# Design review: a minibinder for a Streptomycetaceae single-stranded DNA-binding protein

Target, a single-stranded DNA-binding protein from Streptomycetaceae: MSATVPIVGRLTADAELRYSASGTAVARFTVVSSRRTKNQNTQEWEDVDVTYWDCVAFKQLAENCVESLVKGTEVVLVGRAKQESWEDRQTGQKRSKISVVVEHIGPSLRAATAKVSKAGSGGGGRQESRQGRGGAQRVPEGDPWASGAPQGGGGGWGGDEPPF

Starting minibinder, 81 residues: GRERREREARRLLRRFLLRFVDDEDYVDHFVDNFFANANDPEDENGLDDAEFQLYNFMGEHGIDAEAEGFRVMQRIVALMQ

This is the structural model for those sequences.
Amino acid sequence: MSATVPIVGRLTADAELRYSASGTAVARFTVVSSRRTKNQNTQEWEDVDVTYWDCVAFKQLAENCVESLVKGTEVVLVGRAKQESWEDRQTGQKRSKISVVVEHIGPSLRAATAKVSKAGSGGGGRQESRQGRGGAQRVPEGDPWASGAPQGGGGGWGGDEPPF
Amino acid sequence: GRERREREARRLLRRFLLRFVDDEDYVDHFVDNFFANANDPEDENGLDDAEFQLYNFMGEHGIDAEAEGFRVMQRIVALMQ
């Protein structure tokens, strides 16, 4: 049984998308957590208790992370912590690394706003292509809305569903 | 059956890693953890998670053989199905 941990922090870089040998989407990113405190000597705020969390997400969640989260985004996530241990061959020292398998993640709204779109609902994403068909007047009798009506076709779901 | 295929997958991974890491006990420890994670009934992403632990291990040991590691993983996936 692995530990489930809540983590709040910021992405240190954009998430990277890769695909496993099984064809599963995988996203990796690092989240840095810290605590702000005021240095009593300087009266300046500083970060303390800095912790870096190596995170991995799979499947649709992975794709959503890469599409939604960029460097500096503050996130709130829940995941399962796993520890790997090894011995550094050159020094003989034991080393360990904790990774977090993300189960749920979202942007923190403490200092930002977000617009939510339902994943997998974008079948009409190309919808709006305006085109003068190559100087072609073959605009089917001026039906300028007919061929690219944004209403039609959504990836996976009907176009009338709410975006959340 | 399944046990035989997993033993073959273990030997494949072990042989690959020993080309770069000559500490047999350490490699055996990693291989054991790899398959324990891959077979973890509480981890719906089992083998995929184990695969990325492999890439982490390779990076941490300076193993610059990502394309070969991916091919090894493809064979492991085929054996474990």

The site lay mostly on the target's strands, where the aromatic F58 and W86 sat among charged residues such as R28, K82, E84 and K97. Target loops contributed A21, K59 and R89. The binder met this surface with helices 2, 3 and 4 and neighbouring loops, with helix 3 making much of the contact.

All structures were computer models, and the effects on binding were predicted from them, not measured. Each trial was built on and compared with the incumbent, the best design up to that point.

## The loop beside target F58

Trial 1 made the change N45Y, which was predicted to be neutral. In the binder loop before helix 3, asparagine had rested against target F58. Tyrosine kept that contact and reached target K59 and V101, while binder V77 picked up target S22. The wider contact brought no clear advantage, so the starting design remained the incumbent.

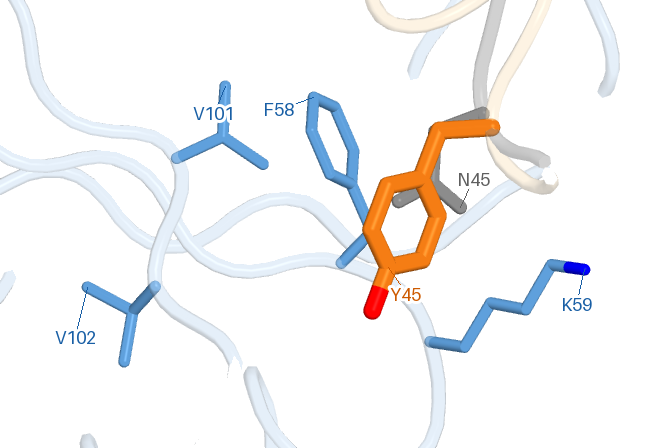
N45Y beside target F58, K59 and V101, with the old side chain in gray, the new one in orange and target residues in blue. Throughout, dashed lines are the polar contacts of just the one model drawn; a bond that most other predictions lack is treated as absent in the text.

With N45M, in trial 2, predicted affinity decreased. The variant could not be placed reliably on the target, leaving the fate of the F58 contact unknown. Asparagine and tyrosine both carry a polar end that methionine lacks, which may matter here, although no contact demonstrated it.

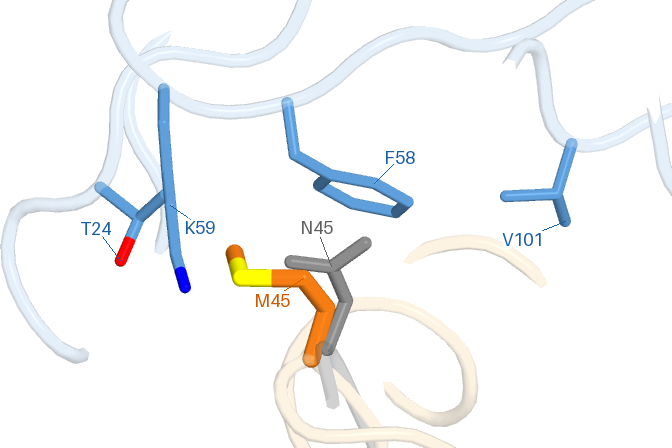
N45M laid onto the earlier design's pose, near target T24, F58, K59 and V101.

## Helices 3 and 4 at target S20 and A21

Trial 3, E51F, was predicted to bind far more weakly. On binder helix 3, glutamate had lain against target S20 and A21 and hydrogen-bonded to the A21 backbone. A phenylalanine side chain cannot make that bond, a plausible cause of the loss, but the variant's modelled position was too uncertain to confirm it.

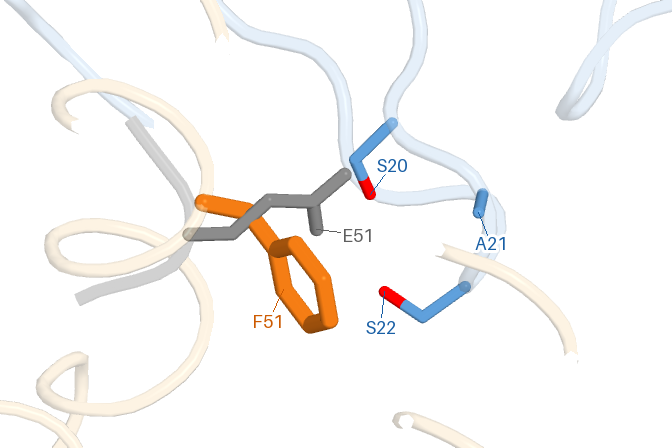
E51F with target S20, A21 and S22.

The change M73W, in trial 4, was predicted to diminish binding greatly. Methionine on binder helix 4 had only grazed target A21, and no dependable arrangement emerged with tryptophan. The large ring may have crowded the target loop or disturbed the binder's own helices.

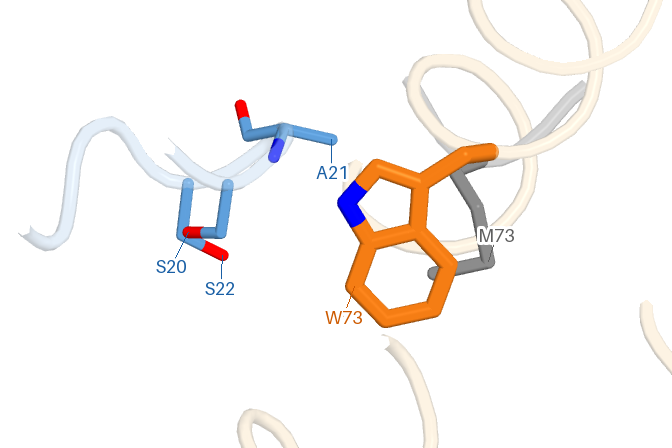
M73W laid onto the earlier design's pose, beside target S20, A21 and S22.

Trial 5 tried E51V, and predicted affinity decreased sharply. Again the complex was poorly defined. A small and a large hydrophobic replacement had now fared alike, suggesting that glutamate's hydrogen bond to target A21 mattered more than size. Valine's low helix propensity may have added to the cost.

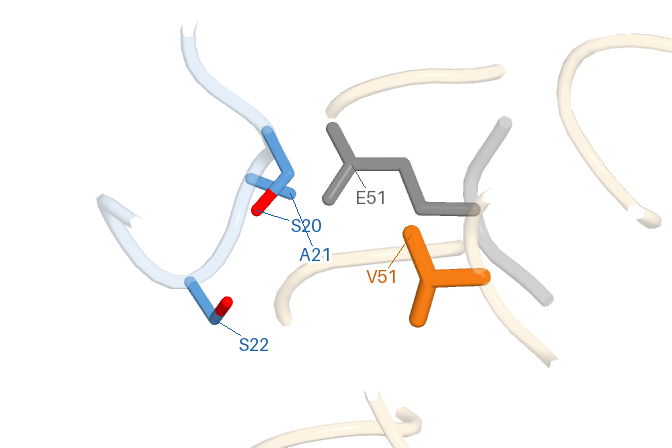
E51V with target S20, A21 and S22.

## The flank at target E84, W86 and R89, and other helix contacts

Trial 6 combined D23L with Q74S and was expected to be a weaker binder. Binder D23, in the loop before helix 2, had formed a salt bridge with target R89 while sitting near the like charge of target E87. Binder Q74, on helix 4, had only brushed target A21. The new contacts could not be established, and neither change could be blamed alone.

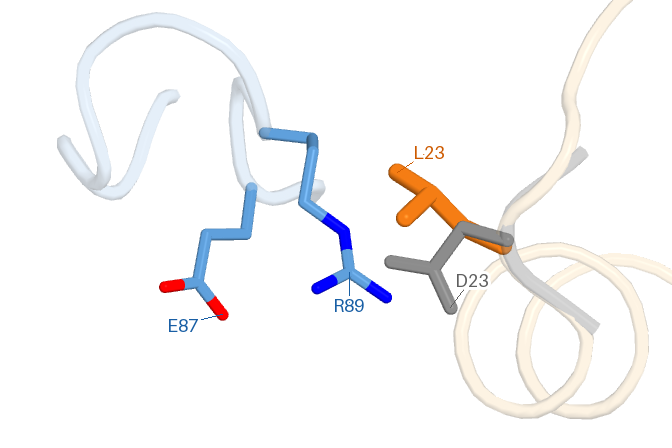
D23L near target E87 and R89.

D23S on its own, in trial 7, left predicted affinity about the same. Serine gave up the salt bridge but still touched target R89, and binder Y26 gained a hydrogen bond to the backbone of target E87. That bond, or relief from E87's repulsion, may have offset the loss. The change was not kept.

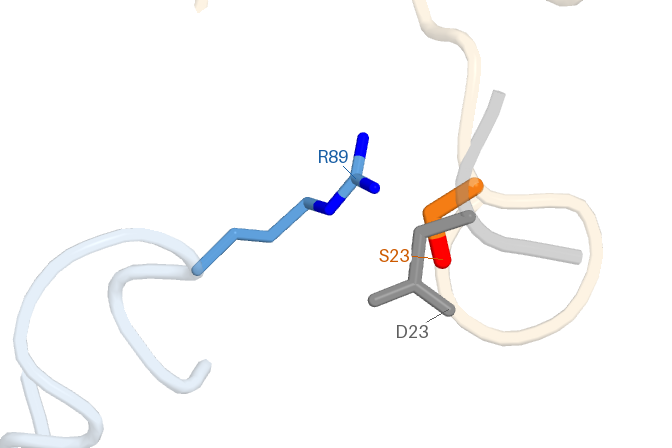
D23S beside target R89.

In trial 8, Y26L and F70L together were predicted to be deleterious. They removed aromatic rings from separate patches: Y26 on binder helix 2 had leaned on target W86, and F70 on helix 4 had covered target S20 and A21. Leucine may have covered either surface less well, but the pairing and an uncertain placement left the cause open.

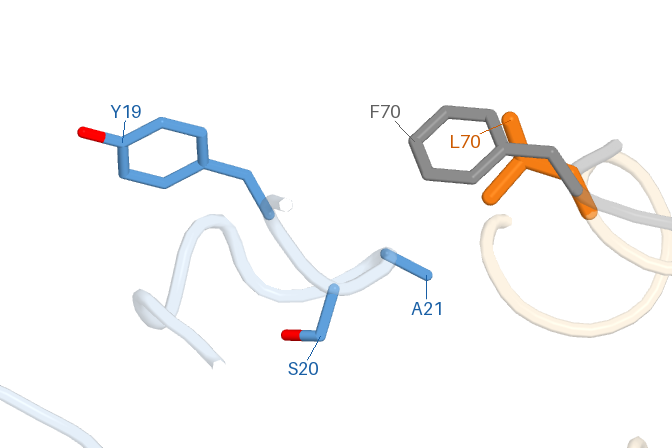
F70L with target Y19, S20 and A21.

Trial 9 introduced Y26R, and predicted affinity increased greatly. Arginine still lay against target W86, as tyrosine had, and added a salt bridge to target E84. Its long chain and flat, positive tip probably suited a spot where an aromatic ring adjoined an acid. Binder H29 also gained contact with both target residues and binder E44 paired with target K59, while binder Q53 left E84. This variant became the incumbent.

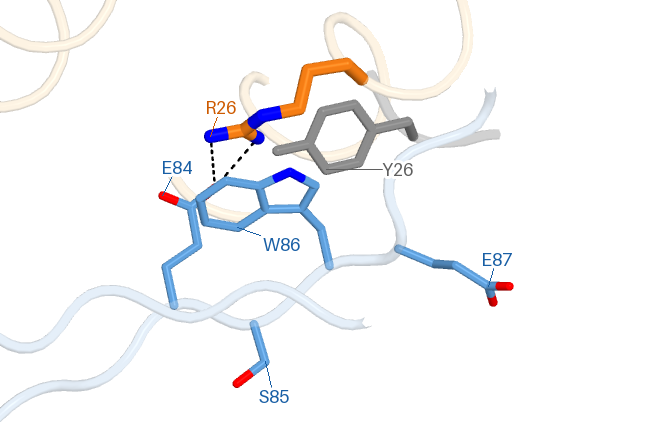
Y26R with target E84, S85, W86 and E87.

The pair D25A and R26H, in trial 10, was predicted to bind more weakly. On helix 2, alanine lost aspartate's salt bridge to target R89, and histidine kept target W86 but lost the bridge to target E84. The binder shifted: its H29 lost packing against target E84, its E44 parted from target K59, and its E60 settled against target K97. Histidine is shorter than arginine and mostly uncharged, which fitted a role for the E84 bridge, though D25A may have contributed.

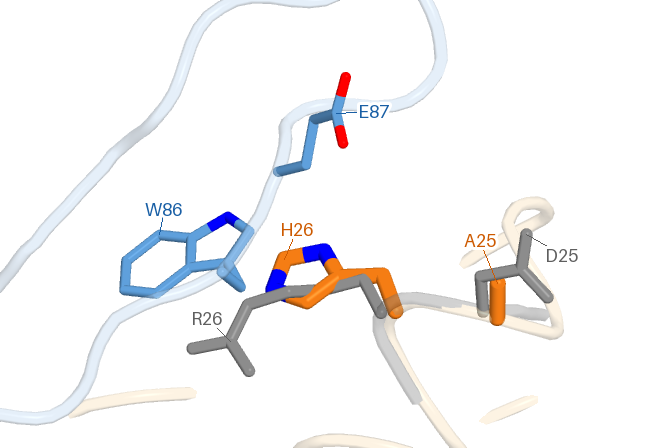
R26H and D25A, with the old binder laid onto the new pose and target W86 and E87 drawn.

Trial 11, E66P, was predicted to diminish binding. Glutamate on binder helix 4 had made only glancing contact with target R18, and proline made no lasting contact. Binder H29 again lost its packing against target E84, and binder E44 its bridge to target K59. Local contacts explained little; proline's constrained backbone may have altered how the helices sat.

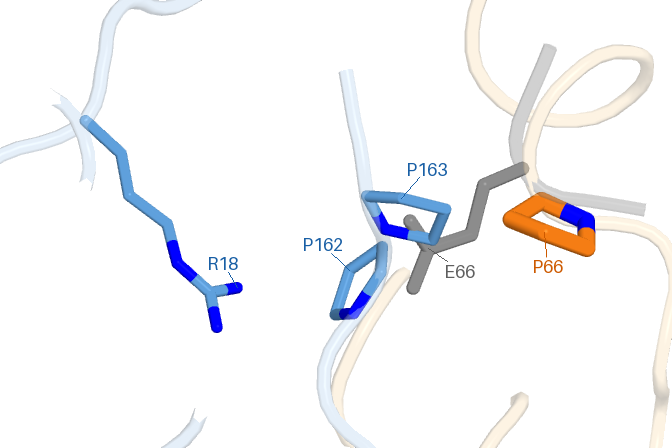
E66P with target R18, P162 and P163.

Predicted affinity also decreased in trial 12, with R26V and F52S. Valine lost arginine's contacts with target E84 and W86 and merely skimmed target E87. On helix 3, phenylalanine had pressed against target R28, whereas serine scarcely reached target V26, R28 and V56. Binder D23 and H29 lost packing too, and new contacts from binder Q53 to target E84 and binder N56 to target K97 did not appear to compensate. Either shortened side chain could have been responsible.

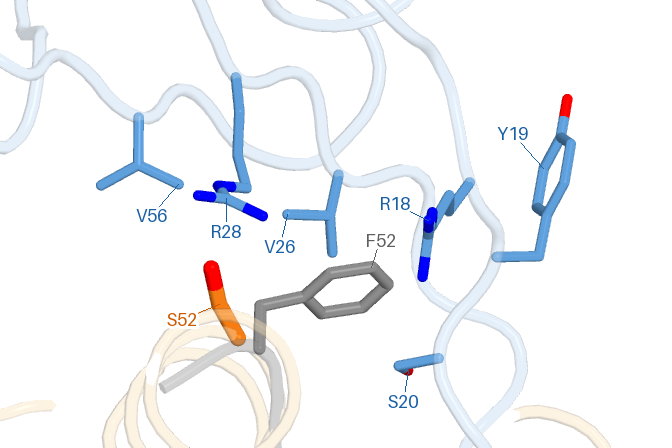
F52S among target residues including V26, R28 and V56.

Trial 13 made the change N33F, which was predicted to boost binding. Asparagine on binder helix 2 had touched target E84, and phenylalanine extended across both Q83 and E84. A ring can lie on the nonpolar portions of polar residues, which may explain the gain. Binder N37 and D49 made new contacts with target K82, and binder N56 hydrogen-bonded to target D54. Binder E44 lost its bridge to target K59, and binder E51 its packing against target A21. N33F joined Y26R in the incumbent.

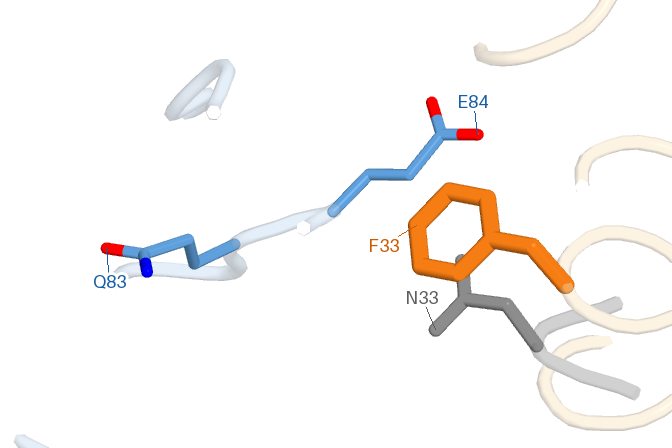
N33F beside target Q83 and E84.

## Helix 3 across target F58 and R28

With D48Y, trial 14 was expected to be a far weaker binder. Aspartate on helix 3 had hydrogen-bonded to target S20 and T24 while nestling against T24 and F58. Tyrosine retained all of this except the bond to S20. Binder V77 also lost target A21, although binder E44 regained target K59. The position seemed to need a compact group able to engage both target hydroxyls.

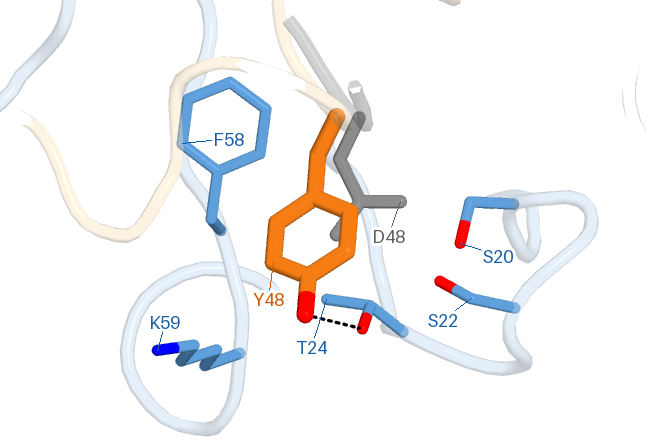
D48Y with target S20, S22, T24, F58 and K59.

Trial 15 paired D25E with D49V and was predicted to bind more tightly. Glutamate at binder position 25 gave up target R89 and found no stable partner. On helix 3, valine kept target F58 and exchanged aspartate's packing and salt bridge with target K82 for contact with target V101. K82 instead paired with binder D40 and lost its hydrogen bond to binder N37. A nonpolar side chain between F58 and V101 was a plausible source of the gain, but neither change was tested alone. Both entered the incumbent.

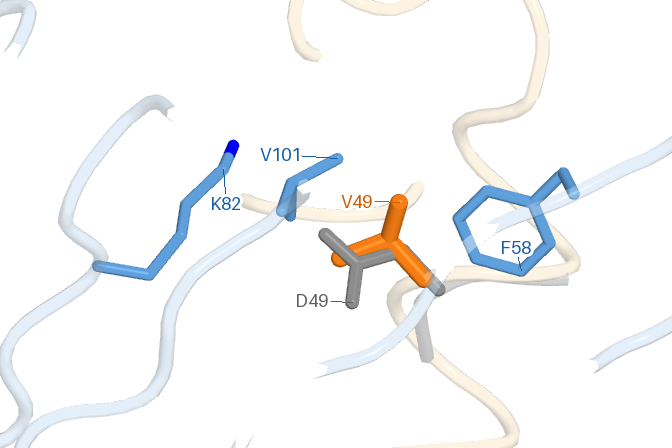
D49V with target F58, K82 and V101.

In trial 16, E51S and Y55W together were predicted to be neutral. Serine lost glutamate's hydrogen bond to target A21 and only lightly touched target S20 and W145. A turn further along helix 3, tyrosine had lacked a consistent partner, while tryptophan spread over target E16, R18, V26 and R28. The binder shifted, gaining contacts through its V49 and F52 and losing some through its N45, N56 and F70. Tryptophan's broad surface may have balanced a cost at position 51, though the pairing left that unproven. The incumbent stayed.

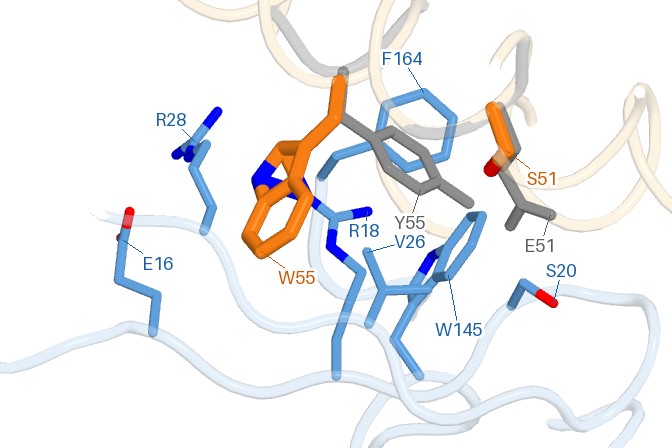
Y55W and E51S, with the old binder laid onto the new pose, near target residues including E16, R18, S20, V26 and R28.

## The whole interface

The best design came from trial 15 and carried D25E, Y26R, N33F and D49V. It was predicted to bind far more tightly than the start, and its interface was modelled with confidence.

Final sequence: GRERREREARRLLRRFLLRFVDDEERVDHFVDFFFANANDPEDENGLDVAEFQLYNFMGEHGIDAEAEGFRVMQRIVALMQ

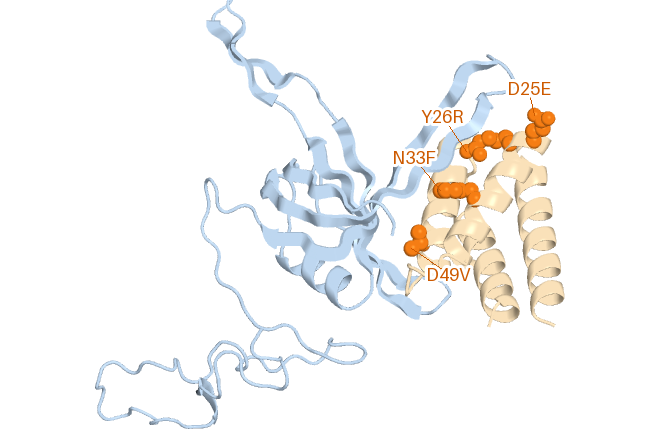
The whole final complex, with the target in pale blue, the binder in pale orange and side chains that differ from the start as orange spheres.

On binder helix 2, the predictions favored a long, positive side chain at position 26 that could meet target E84 and W86 together, and an aromatic ring at position 33 over target Q83 and E84. These were the gains traced to single changes. Binder H29 supported the same patch.

On helix 3, they favored the hydrogen-bonding acids D48, facing target S20 and T24, and E51, facing the backbone of target A21. A small hydrophobic residue at position 49 appeared to suit target F58 and V101, as did an aromatic one at position 52 for target R28 and V56, although both readings rested on paired changes. Around these, binder D40, D43, E44 and E60 paired with basic target residues in the final model, and binder F70 and V77 covered target A21. Salt bridges to target R89 seemed dispensable.

The predictions argued most strongly against hydrophobic replacements for binder E51 and bulky rings at positions 48 and 73. They also disfavored methionine at 45, proline at 66 and, on evidence from paired changes only, shorter replacements for R26. Overall, they favored adding contact at target E84 and W86 while preserving the hydrogen bonds to target S20, A21 and T24.